Mutating a minibinder against an NlpC/P60 protein

Target, an NlpC/P60 domain-containing protein from Croceicoccus (possibly a single domain of it): MSNPHTVAAAEAFVGSPFRLRGRDPMTGLDCVGLIAAVTDRVGGKARPPTSYGLRNTSINAMLSSASASGLRRTENPSAGDVLLFDLGAGQFHLAVAVGPEAIVHAHAGLRKVVQGKPDPSWKRIAAWQIPTHFKD

Starting binder, 70 residues: NLSEEDRERDFDRFYVAMQALAQGSTEEMKRAAAKSIKDVLKSIKSKEVADMYRKIFEKNYPELAKEVLQ

Co-folded model of the target and the binder:
């Protein structure tokens, strides 16, 4: 089921600047930084990877970081869940689902966090639920 | 000799331009990102580093690279 707290957290970061390896919504976020910021905002403890590559080794770091951050794999993602896309050309991208055809993500071309529709050519290869009961 | 700072800047600029290409929703946006990749490659002082990134661009986007790199 959707998680409205996580959706609201992701939507709150729309407009934040983009910055490669950025972890602070005031100075900039990249796609990893956005997921970390959302995770921390809903009561989790994000442990994002510290390096990226254009080769497939960066995907293993993302998968390990998701597990270390307490994200739970799901095969049937809903709003509030983290989506991992294969963009082709050895490039990967993370987003937060905010509706059936809507995501919030740090957009490198637009240089900010935006809400948008995922490109149909992007292949979703993983998804996770963010823990939201930490404060309870 | 490239400093560590120069190598990180070159990687960051190339990586961001490649991501912008992959995320482009229109052919116009993709072509603009490819031209940005060309500019990044021209800005890299080390021929060895520039050739490495150029090959990555050519391998993954052969038609756009042929168009913009000549």
């Amino acid at each position: 089921m959707s998680n409205p707290h996580t959706v609201a957290a992701a939507e709150a970061f729309v407009g934040s600047p983009f910055r490669l390896r950025g972890r602070d919504p005031m100075t900039g976020l990249d796609c990893v930084g956005l997921i970390a910021a959302v995770t921390d905002r809903v009561g989790g403890k994000a442990r994002p990877p510290t390096s990226y590559g254009l080769r497939n080794t960066s995907i293993n770091a993302m998968l390990s970081s998701a597990s270390a951050s307490g994200l739970r794999r799901t095969e049937n993602p809903s709003a509030g869940d983290v989506l991992l896309f294969d963009l082709g050309a050895g490039q990967f991208h993370l987003a937060v689902a905010v509706g059936p055809e809507a995501i919030v993500h740090a957009h490198a071309g637009l240089r900010k966090v935006v809400q948008g529709k995922p490109d149909p050519s992007w292949k979703r290869i993983a998804a996770w639920q963010i823990p939201t009961h930490f404060k309870d | 000799n490239l400093s560590e700072e120069d190598r990180e800047r070159d990687f960051d600029r190339f990586y961001v331009a490649m991501q912008a290409l992959a995320q482009g929703s229109t052919e116009e946006m993709k072509r603009a990102a490819a031209k940005s990749i060309k500019d990044v490659l021209k800005s890299i002082k080390s021929k060895e580093v520039a050739d490495m990134y150029r090959k990555i661009f050519e391998k993954n986007y052969p038609e756009l690279a042929k168009e913009v790199l000549q």

The site on the target combined strand residues, including Leu87, Gln91, Phe92, His93 and His107, with loops bearing Phe18, Leu20, Arg21, Leu54, Arg55, Ala89, Ala108 and Trp122. The binder lay across it mainly through helix 1, with some support from helix 3 and the following loop. All structures and changes in binding described here were computed, and none was measured. Each variant was made from, and compared with, the best design up to that point, called the template.

Variant 1. The call for Val16Ile was that predicted binding stayed flat. In helix 1, Val16 rested against target Phe18 and Leu20, and isoleucine kept both partners. This hydrophobic patch apparently had room for one more carbon but did not reward it. The starting design remained the template.

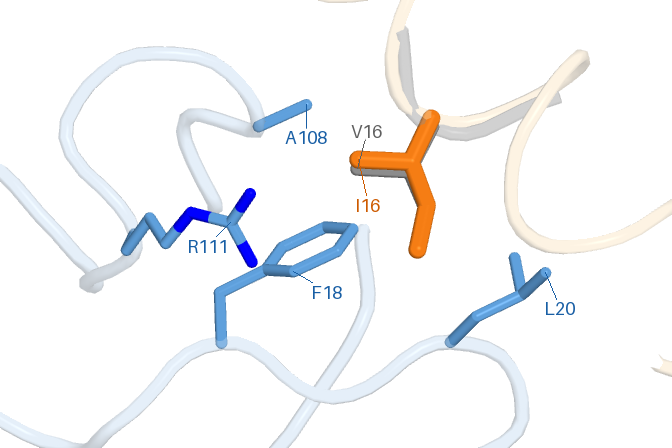
Val16Ile near target Phe18 and Leu20, with the old side chain gray, the new one orange and the target's residues blue. Dashes in these pictures mark polar contacts in a single prediction; the text follows the consensus of the predictions, so the two can differ.

Variant 2. The outcome of Gln19Met for modelled engagement of the target was essentially no change. This helix 1 residue had made hydrogen bonds involving target Gln91 and the backbone of target Phe92. Methionine gave them up and lay against target Leu87, Gln91 and Ala108, so nonpolar contact may have made up for the polar bonds. Glutamine was retained.

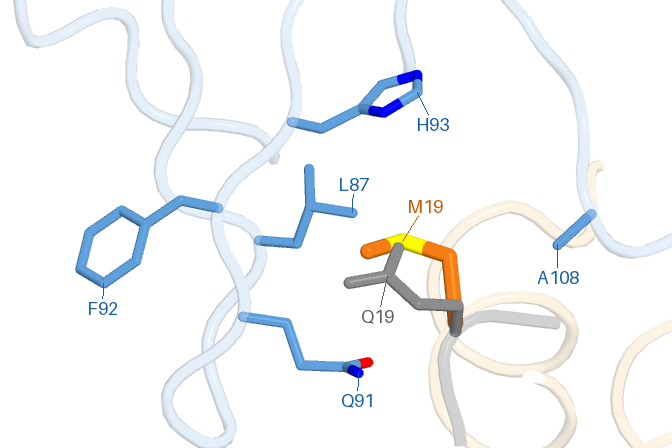
Gln19Met with target Leu87, Gln91, Phe92 and Ala108.

Variant 3. With Ala17Phe, the binder was predicted to bind the target less readily. Neither side chain held a steady contact with the target from this spot in helix 1. Elsewhere, binder Tyr15 lost target Leu20 while binder Gln19 gained target Ala108. The bulky ring may have disturbed how the helix sat, though the contacts gave no clear cause. Alanine stayed.

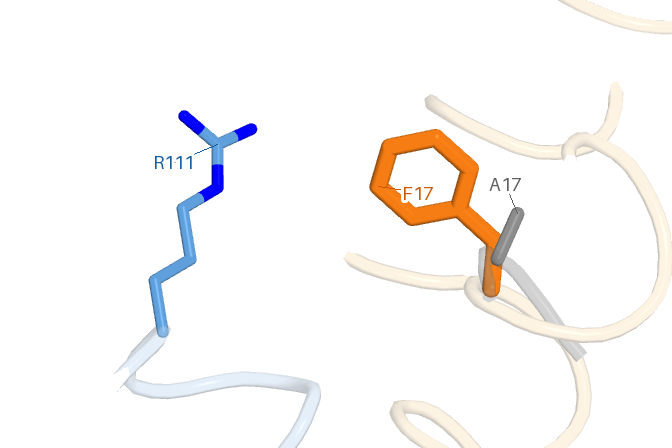
Ala17Phe with target Arg111.

Variant 4. For Gln23Ile, computed binding came out about level. At the end of helix 1, Gln23 hydrogen-bonded to target His93, His107 and the Ala108 backbone, and leaned on target Trp122. Isoleucine made no such bonds but nestled among target Leu87, His93, His107 and Trp122. The ring-lined pocket seemed to accept a nonpolar filling in exchange. The template was unchanged.

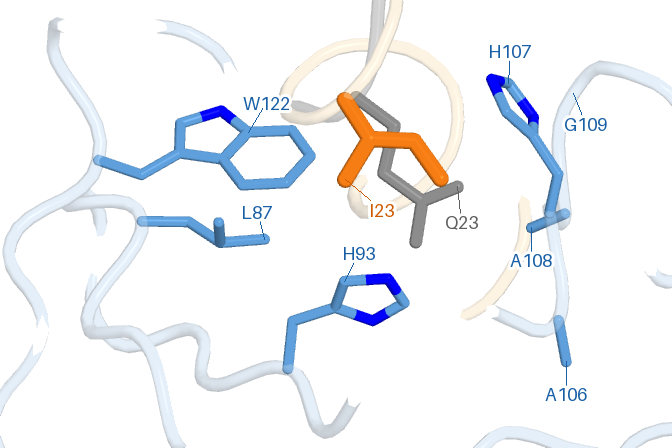
Gln23Ile among target Leu87, His93, His107 and Trp122.

Variant 5. The outcome of Gly24Pro was a loss in predicted engagement. Gly24, in the loop after helix 1, only grazed target Asp119. Proline sat against target Trp122, and binder Ala22 gained a backbone hydrogen bond to that same residue. The added contacts did not explain the loss; perhaps the turn needed a backbone shape that glycine allows and proline forbids. Glycine was kept.

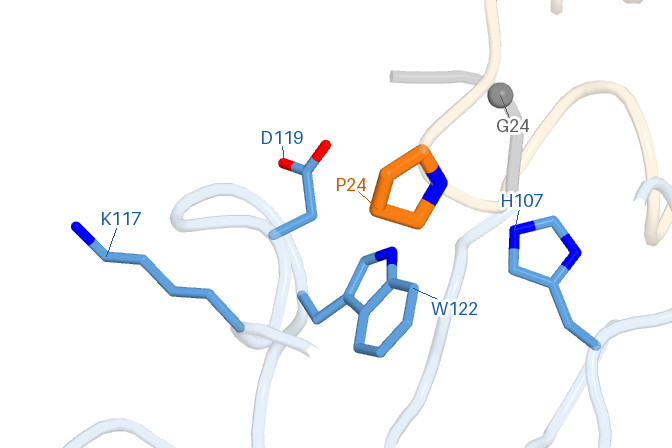
Gly24Pro with target Asp119 and Trp122.

Variant 6. Carrying Tyr61Leu, the binder was expected to bind much as before. Tyr61, in the loop after helix 3, covered target Ala89, and leucine did likewise. Meeting a small methyl group apparently required neither the ring nor its hydroxyl. The mutation was not carried forward.

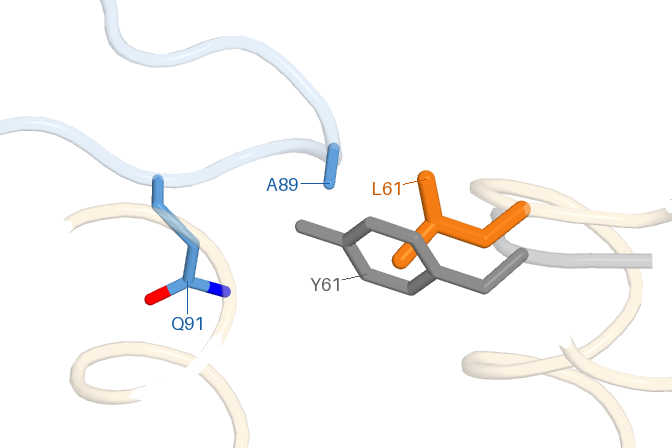
Tyr61Leu beside target Ala89 and Gln91.

Variant 7. The call for Tyr15Met was little movement in predicted binding. From helix 1, Tyr15 pressed against target Leu20 and Leu54, whereas methionine only brushed those leucines and target Asn56 and Gln91. Binder Gln19 also lost its hydrogen bond to the target Phe92 backbone. The contacts did not show why this looser fit cost so little. Tyrosine stayed.

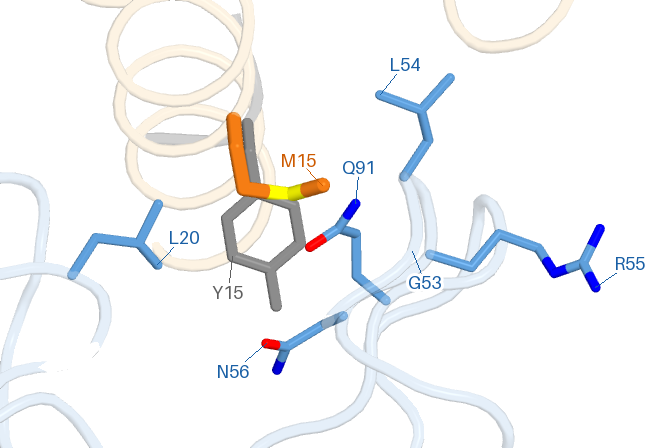
Tyr15Met with target Leu20, Leu54, Asn56 and Gln91.

Variant 8. The outcome of Gln23Arg was a large loss in modelled engagement. The complex could not be placed reliably, so nothing could be said about what replaced the glutamine's hydrogen bonds. A long, positively charged side chain probably suited the pocket at target His93 and His107 poorly, since it is hard to fit and costly to bury. The variant was dropped.

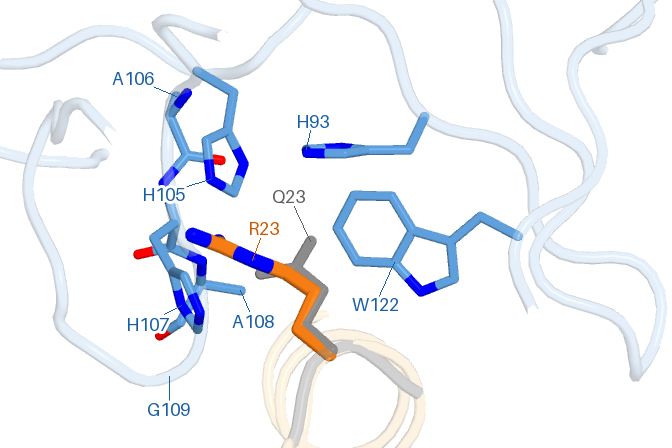
Gln23Arg laid onto the template's pose, with target His93, His107, Ala108 and Trp122.

Variant 9. With Met18Phe, the binder was predicted to bind the target more readily. Met18 in helix 1 had only skimmed target Gln91, and phenylalanine settled firmly against it. A flat, rigid ring likely covered that surface better than a flexible chain. Binder Phe11 and Tyr53 also gained contact with target Leu54, but that had happened in variant 1 without benefit. This variant became the template.

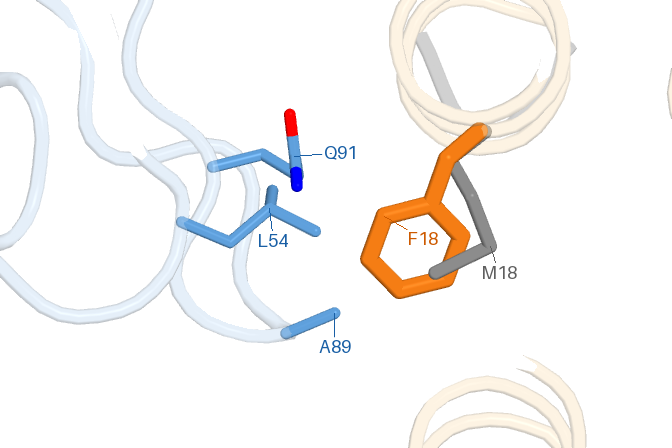
Met18Phe with target Leu54, Ala89 and Gln91.

Variant 10. For Val16Trp, computed binding was sharply down. Valine had fitted against target Phe18 and Leu20, while the tryptophan variant yielded no trustworthy arrangement of the complex. A spot that took valine or isoleucine was probably too tight for an indole ring. The template kept Val16.

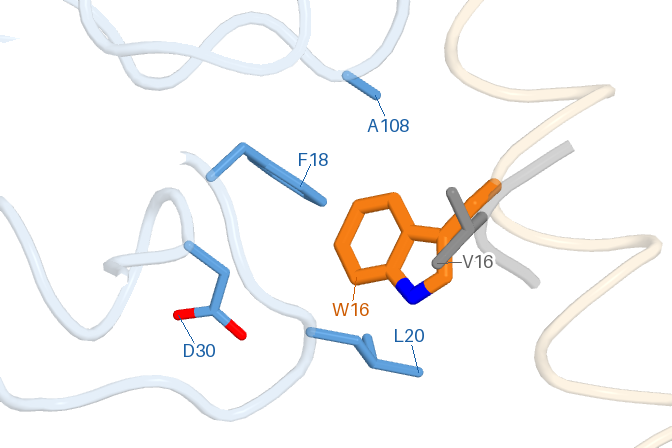
Val16Trp with target Phe18, Leu20, Asp30 and Ala108.

Variant 11. The outcome of Phe11Glu was an improvement in predicted engagement. Early in helix 1, Phe11 had lain along target Tyr52, Gly53 and Leu54. Glutamate still touched target Leu54 and also reached target Arg55, forming a salt bridge with its side chain and a hydrogen bond with its backbone. Pairing with this loop seemed to outweigh the loss of the ring and of a salt bridge between binder Glu8 and target Arg21. The new template carried both Met18Phe and Phe11Glu.

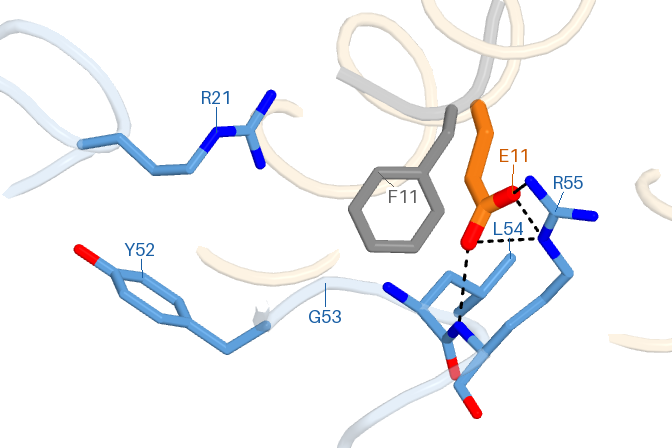
Phe11Glu with target Tyr52, Gly53, Leu54 and Arg55.

Variant 12. Given Glu4Tyr, the binder was expected to bind about as it had. At the start of helix 1, neither residue made lasting contact with the target. Hydrogen bonds from binder Glu11 to the target Arg55 backbone and from binder Gln19 to target Gln91 dropped out, with no evident cost. Glu4 was retained.

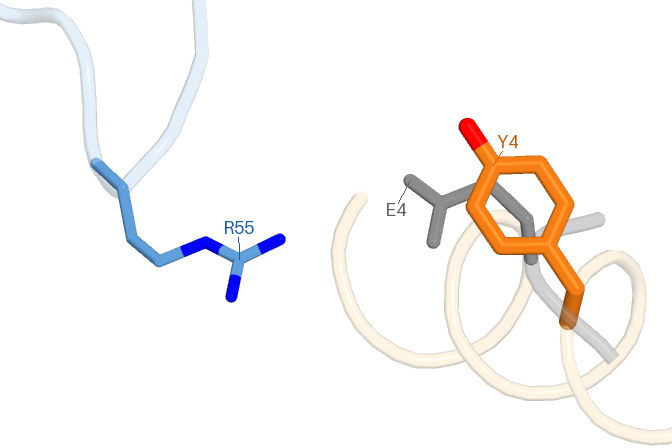
Glu4Tyr with target Arg55.

Variant 13. The call for Lys42Leu was flat predicted binding. This helix 2 position lay away from the target, and no interface contact changed. Trading a charge for a hydrophobic group there presumably gave the target nothing to respond to. The template stood.

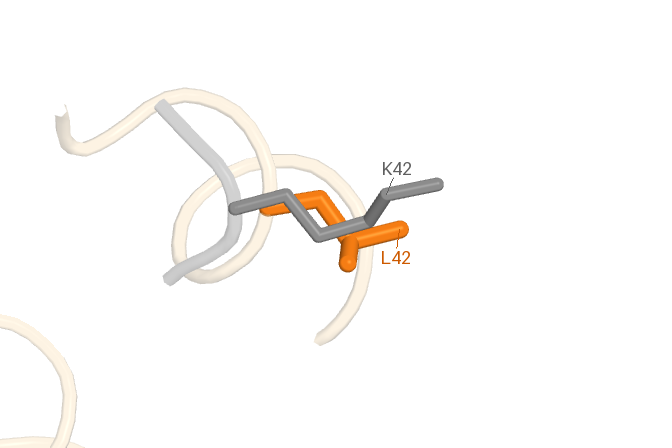
Lys42Leu, with no target residue near enough to be drawn.

Variant 14. The outcome of Val16Trp, now on the template containing Glu11, was a large loss in modelled engagement. This time the tryptophan could be placed: it kept target Phe18 and Leu20, reached target Ala108 and Arg111, and hydrogen-bonded to the Ala108 backbone. However, binder Phe14 came off target Leu54, binder Tyr15 left target Leu20, and binder Glu11 lay less closely against target Arg55. The ring appeared to win its own contacts by displacing the rest of the helix. Valine stayed.

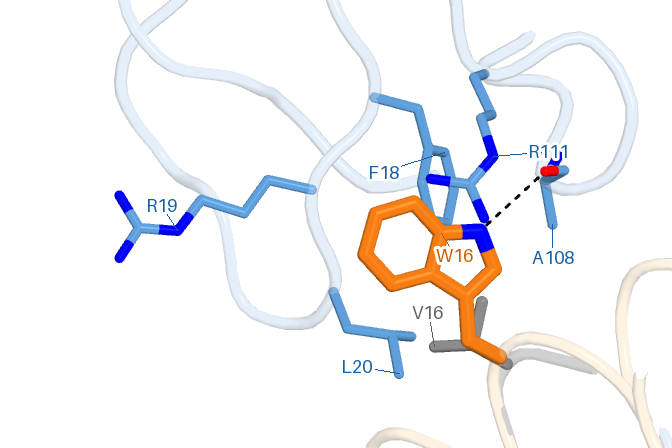
Val16Trp with target Phe18, Leu20, Ala108 and Arg111.

Variant 15. With Phe18Gly, the binder was predicted to bind less readily. In this template, binder Phe18 covered target Ala89 and Gln91, whereas glycine left only a faint touch on Gln91. That supported the idea from variant 9 that coverage here mattered, although glycine may also have loosened helix 1. Phenylalanine was kept.

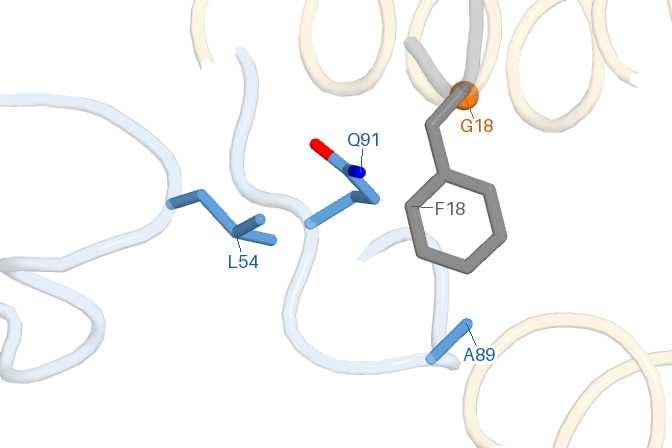
Phe18Gly with target Leu54, Ala89 and Gln91.

Variant 16. For Gln23Asn, computed binding fell steeply. Asparagine has the same amide on a chain one carbon shorter. It lost the hydrogen bonds to target His93, His107 and the Ala108 backbone and merely grazed the pocket, while binder Gln19 lost its hold on target Gln91. Unlike isoleucine, it apparently offered no snug nonpolar contact in return for the missing bonds. Glutamine remained.

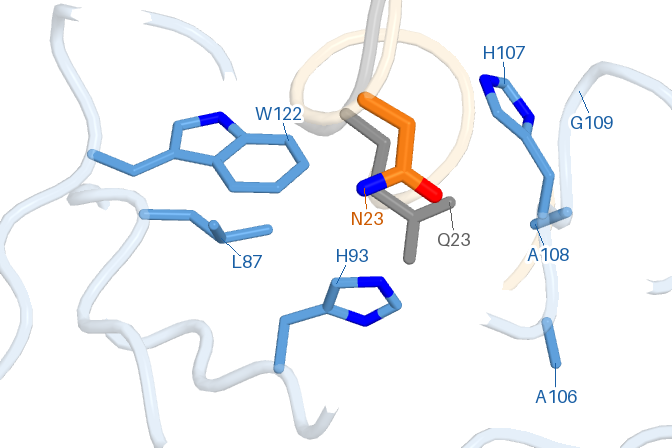
Gln23Asn among target Leu87, His93, His107, Ala108 and Trp122.

Variant 17. The outcome of Tyr15Ile was no real change in predicted engagement. Isoleucine met the same target residues as tyrosine, Leu20, Gly53 and Leu54, although binder Glu11 and Gln19 gave up hydrogen bonds nearby. Together with the methionine variant, this suggested that the position tolerated varied hydrophobic side chains without needing a ring. The template kept Tyr15.

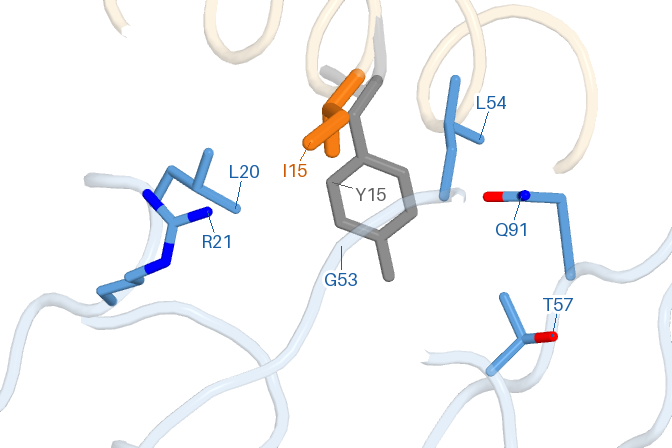
Tyr15Ile with target Leu20, Gly53 and Leu54.

Variant 18. Bearing Glu11Ile, the binder was expected to bind the target less readily. Isoleucine still touched target Arg55 but lost the salt bridge, the backbone hydrogen bond and the contact with target Leu54. With both phenylalanine and isoleucine ranking below glutamate, the carboxylate was the likely source of the advantage. Glutamate was retained.

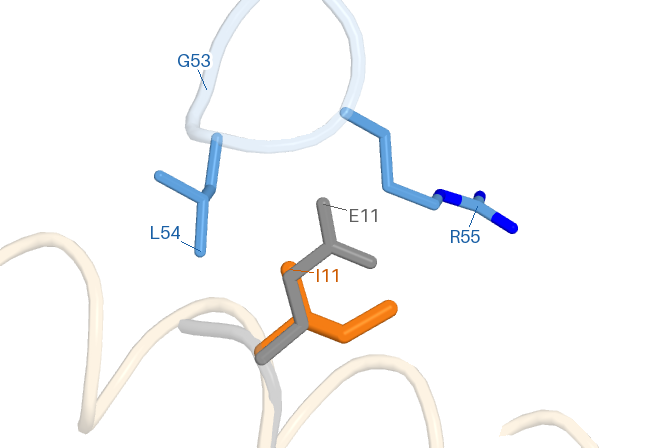
Glu11Ile with target Gly53, Leu54 and Arg55.

The best design overall was variant 11, which differed from the start by Met18Phe and Phe11Glu. Its predicted binding was far better than that of the starting design, and its interface was modelled with confidence.

Final binder: NLSEEDRERDEDRFYVAFQALAQGSTEEMKRAAAKSIKDVLKSIKSKEVADMYRKIFEKNYPELAKEVLQ

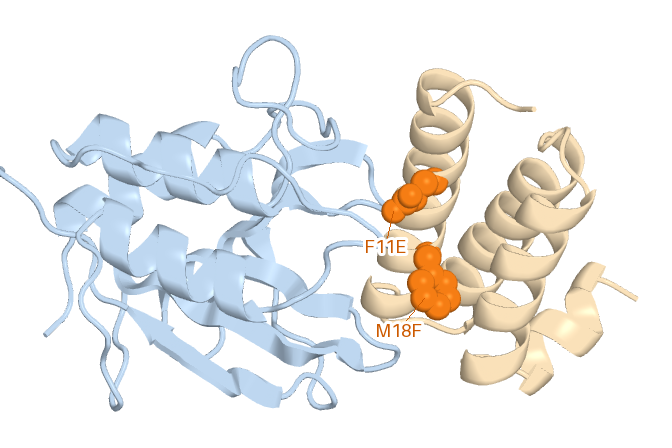
The whole final complex, with the target pale blue, the binder pale orange and the side chains that differ from the start as orange spheres.

The predictions favored a binder that carried the interface on helix 1. At binder position 11 they favored glutamate, paired with target Arg55, and at position 18 phenylalanine, covering target Ala89 and Gln91. Position 16 needed a compact branched side chain, valine or isoleucine, against target Phe18 and Leu20. Position 23 called for a close fit at target His93 and His107, through either the hydrogen bonds of glutamine or the nonpolar bulk of isoleucine. Positions 15 and 61 accepted other hydrophobic residues, and position 19 accepted methionine. Binder Asp12 formed a salt bridge with target Arg21, and binder Phe14 lay against target Leu54, but neither was varied.

The predictions weighed most heavily against tryptophan at binder position 16 and arginine or asparagine at 23. They also disfavored isoleucine at 11, phenylalanine at 17, glycine at 18 and proline at 24. Mutations away from the interface, at 4 and 42, brought no predicted gain, and extra contacts were no guarantee of one when they came with a side chain that seemed too large or too rigid for its place.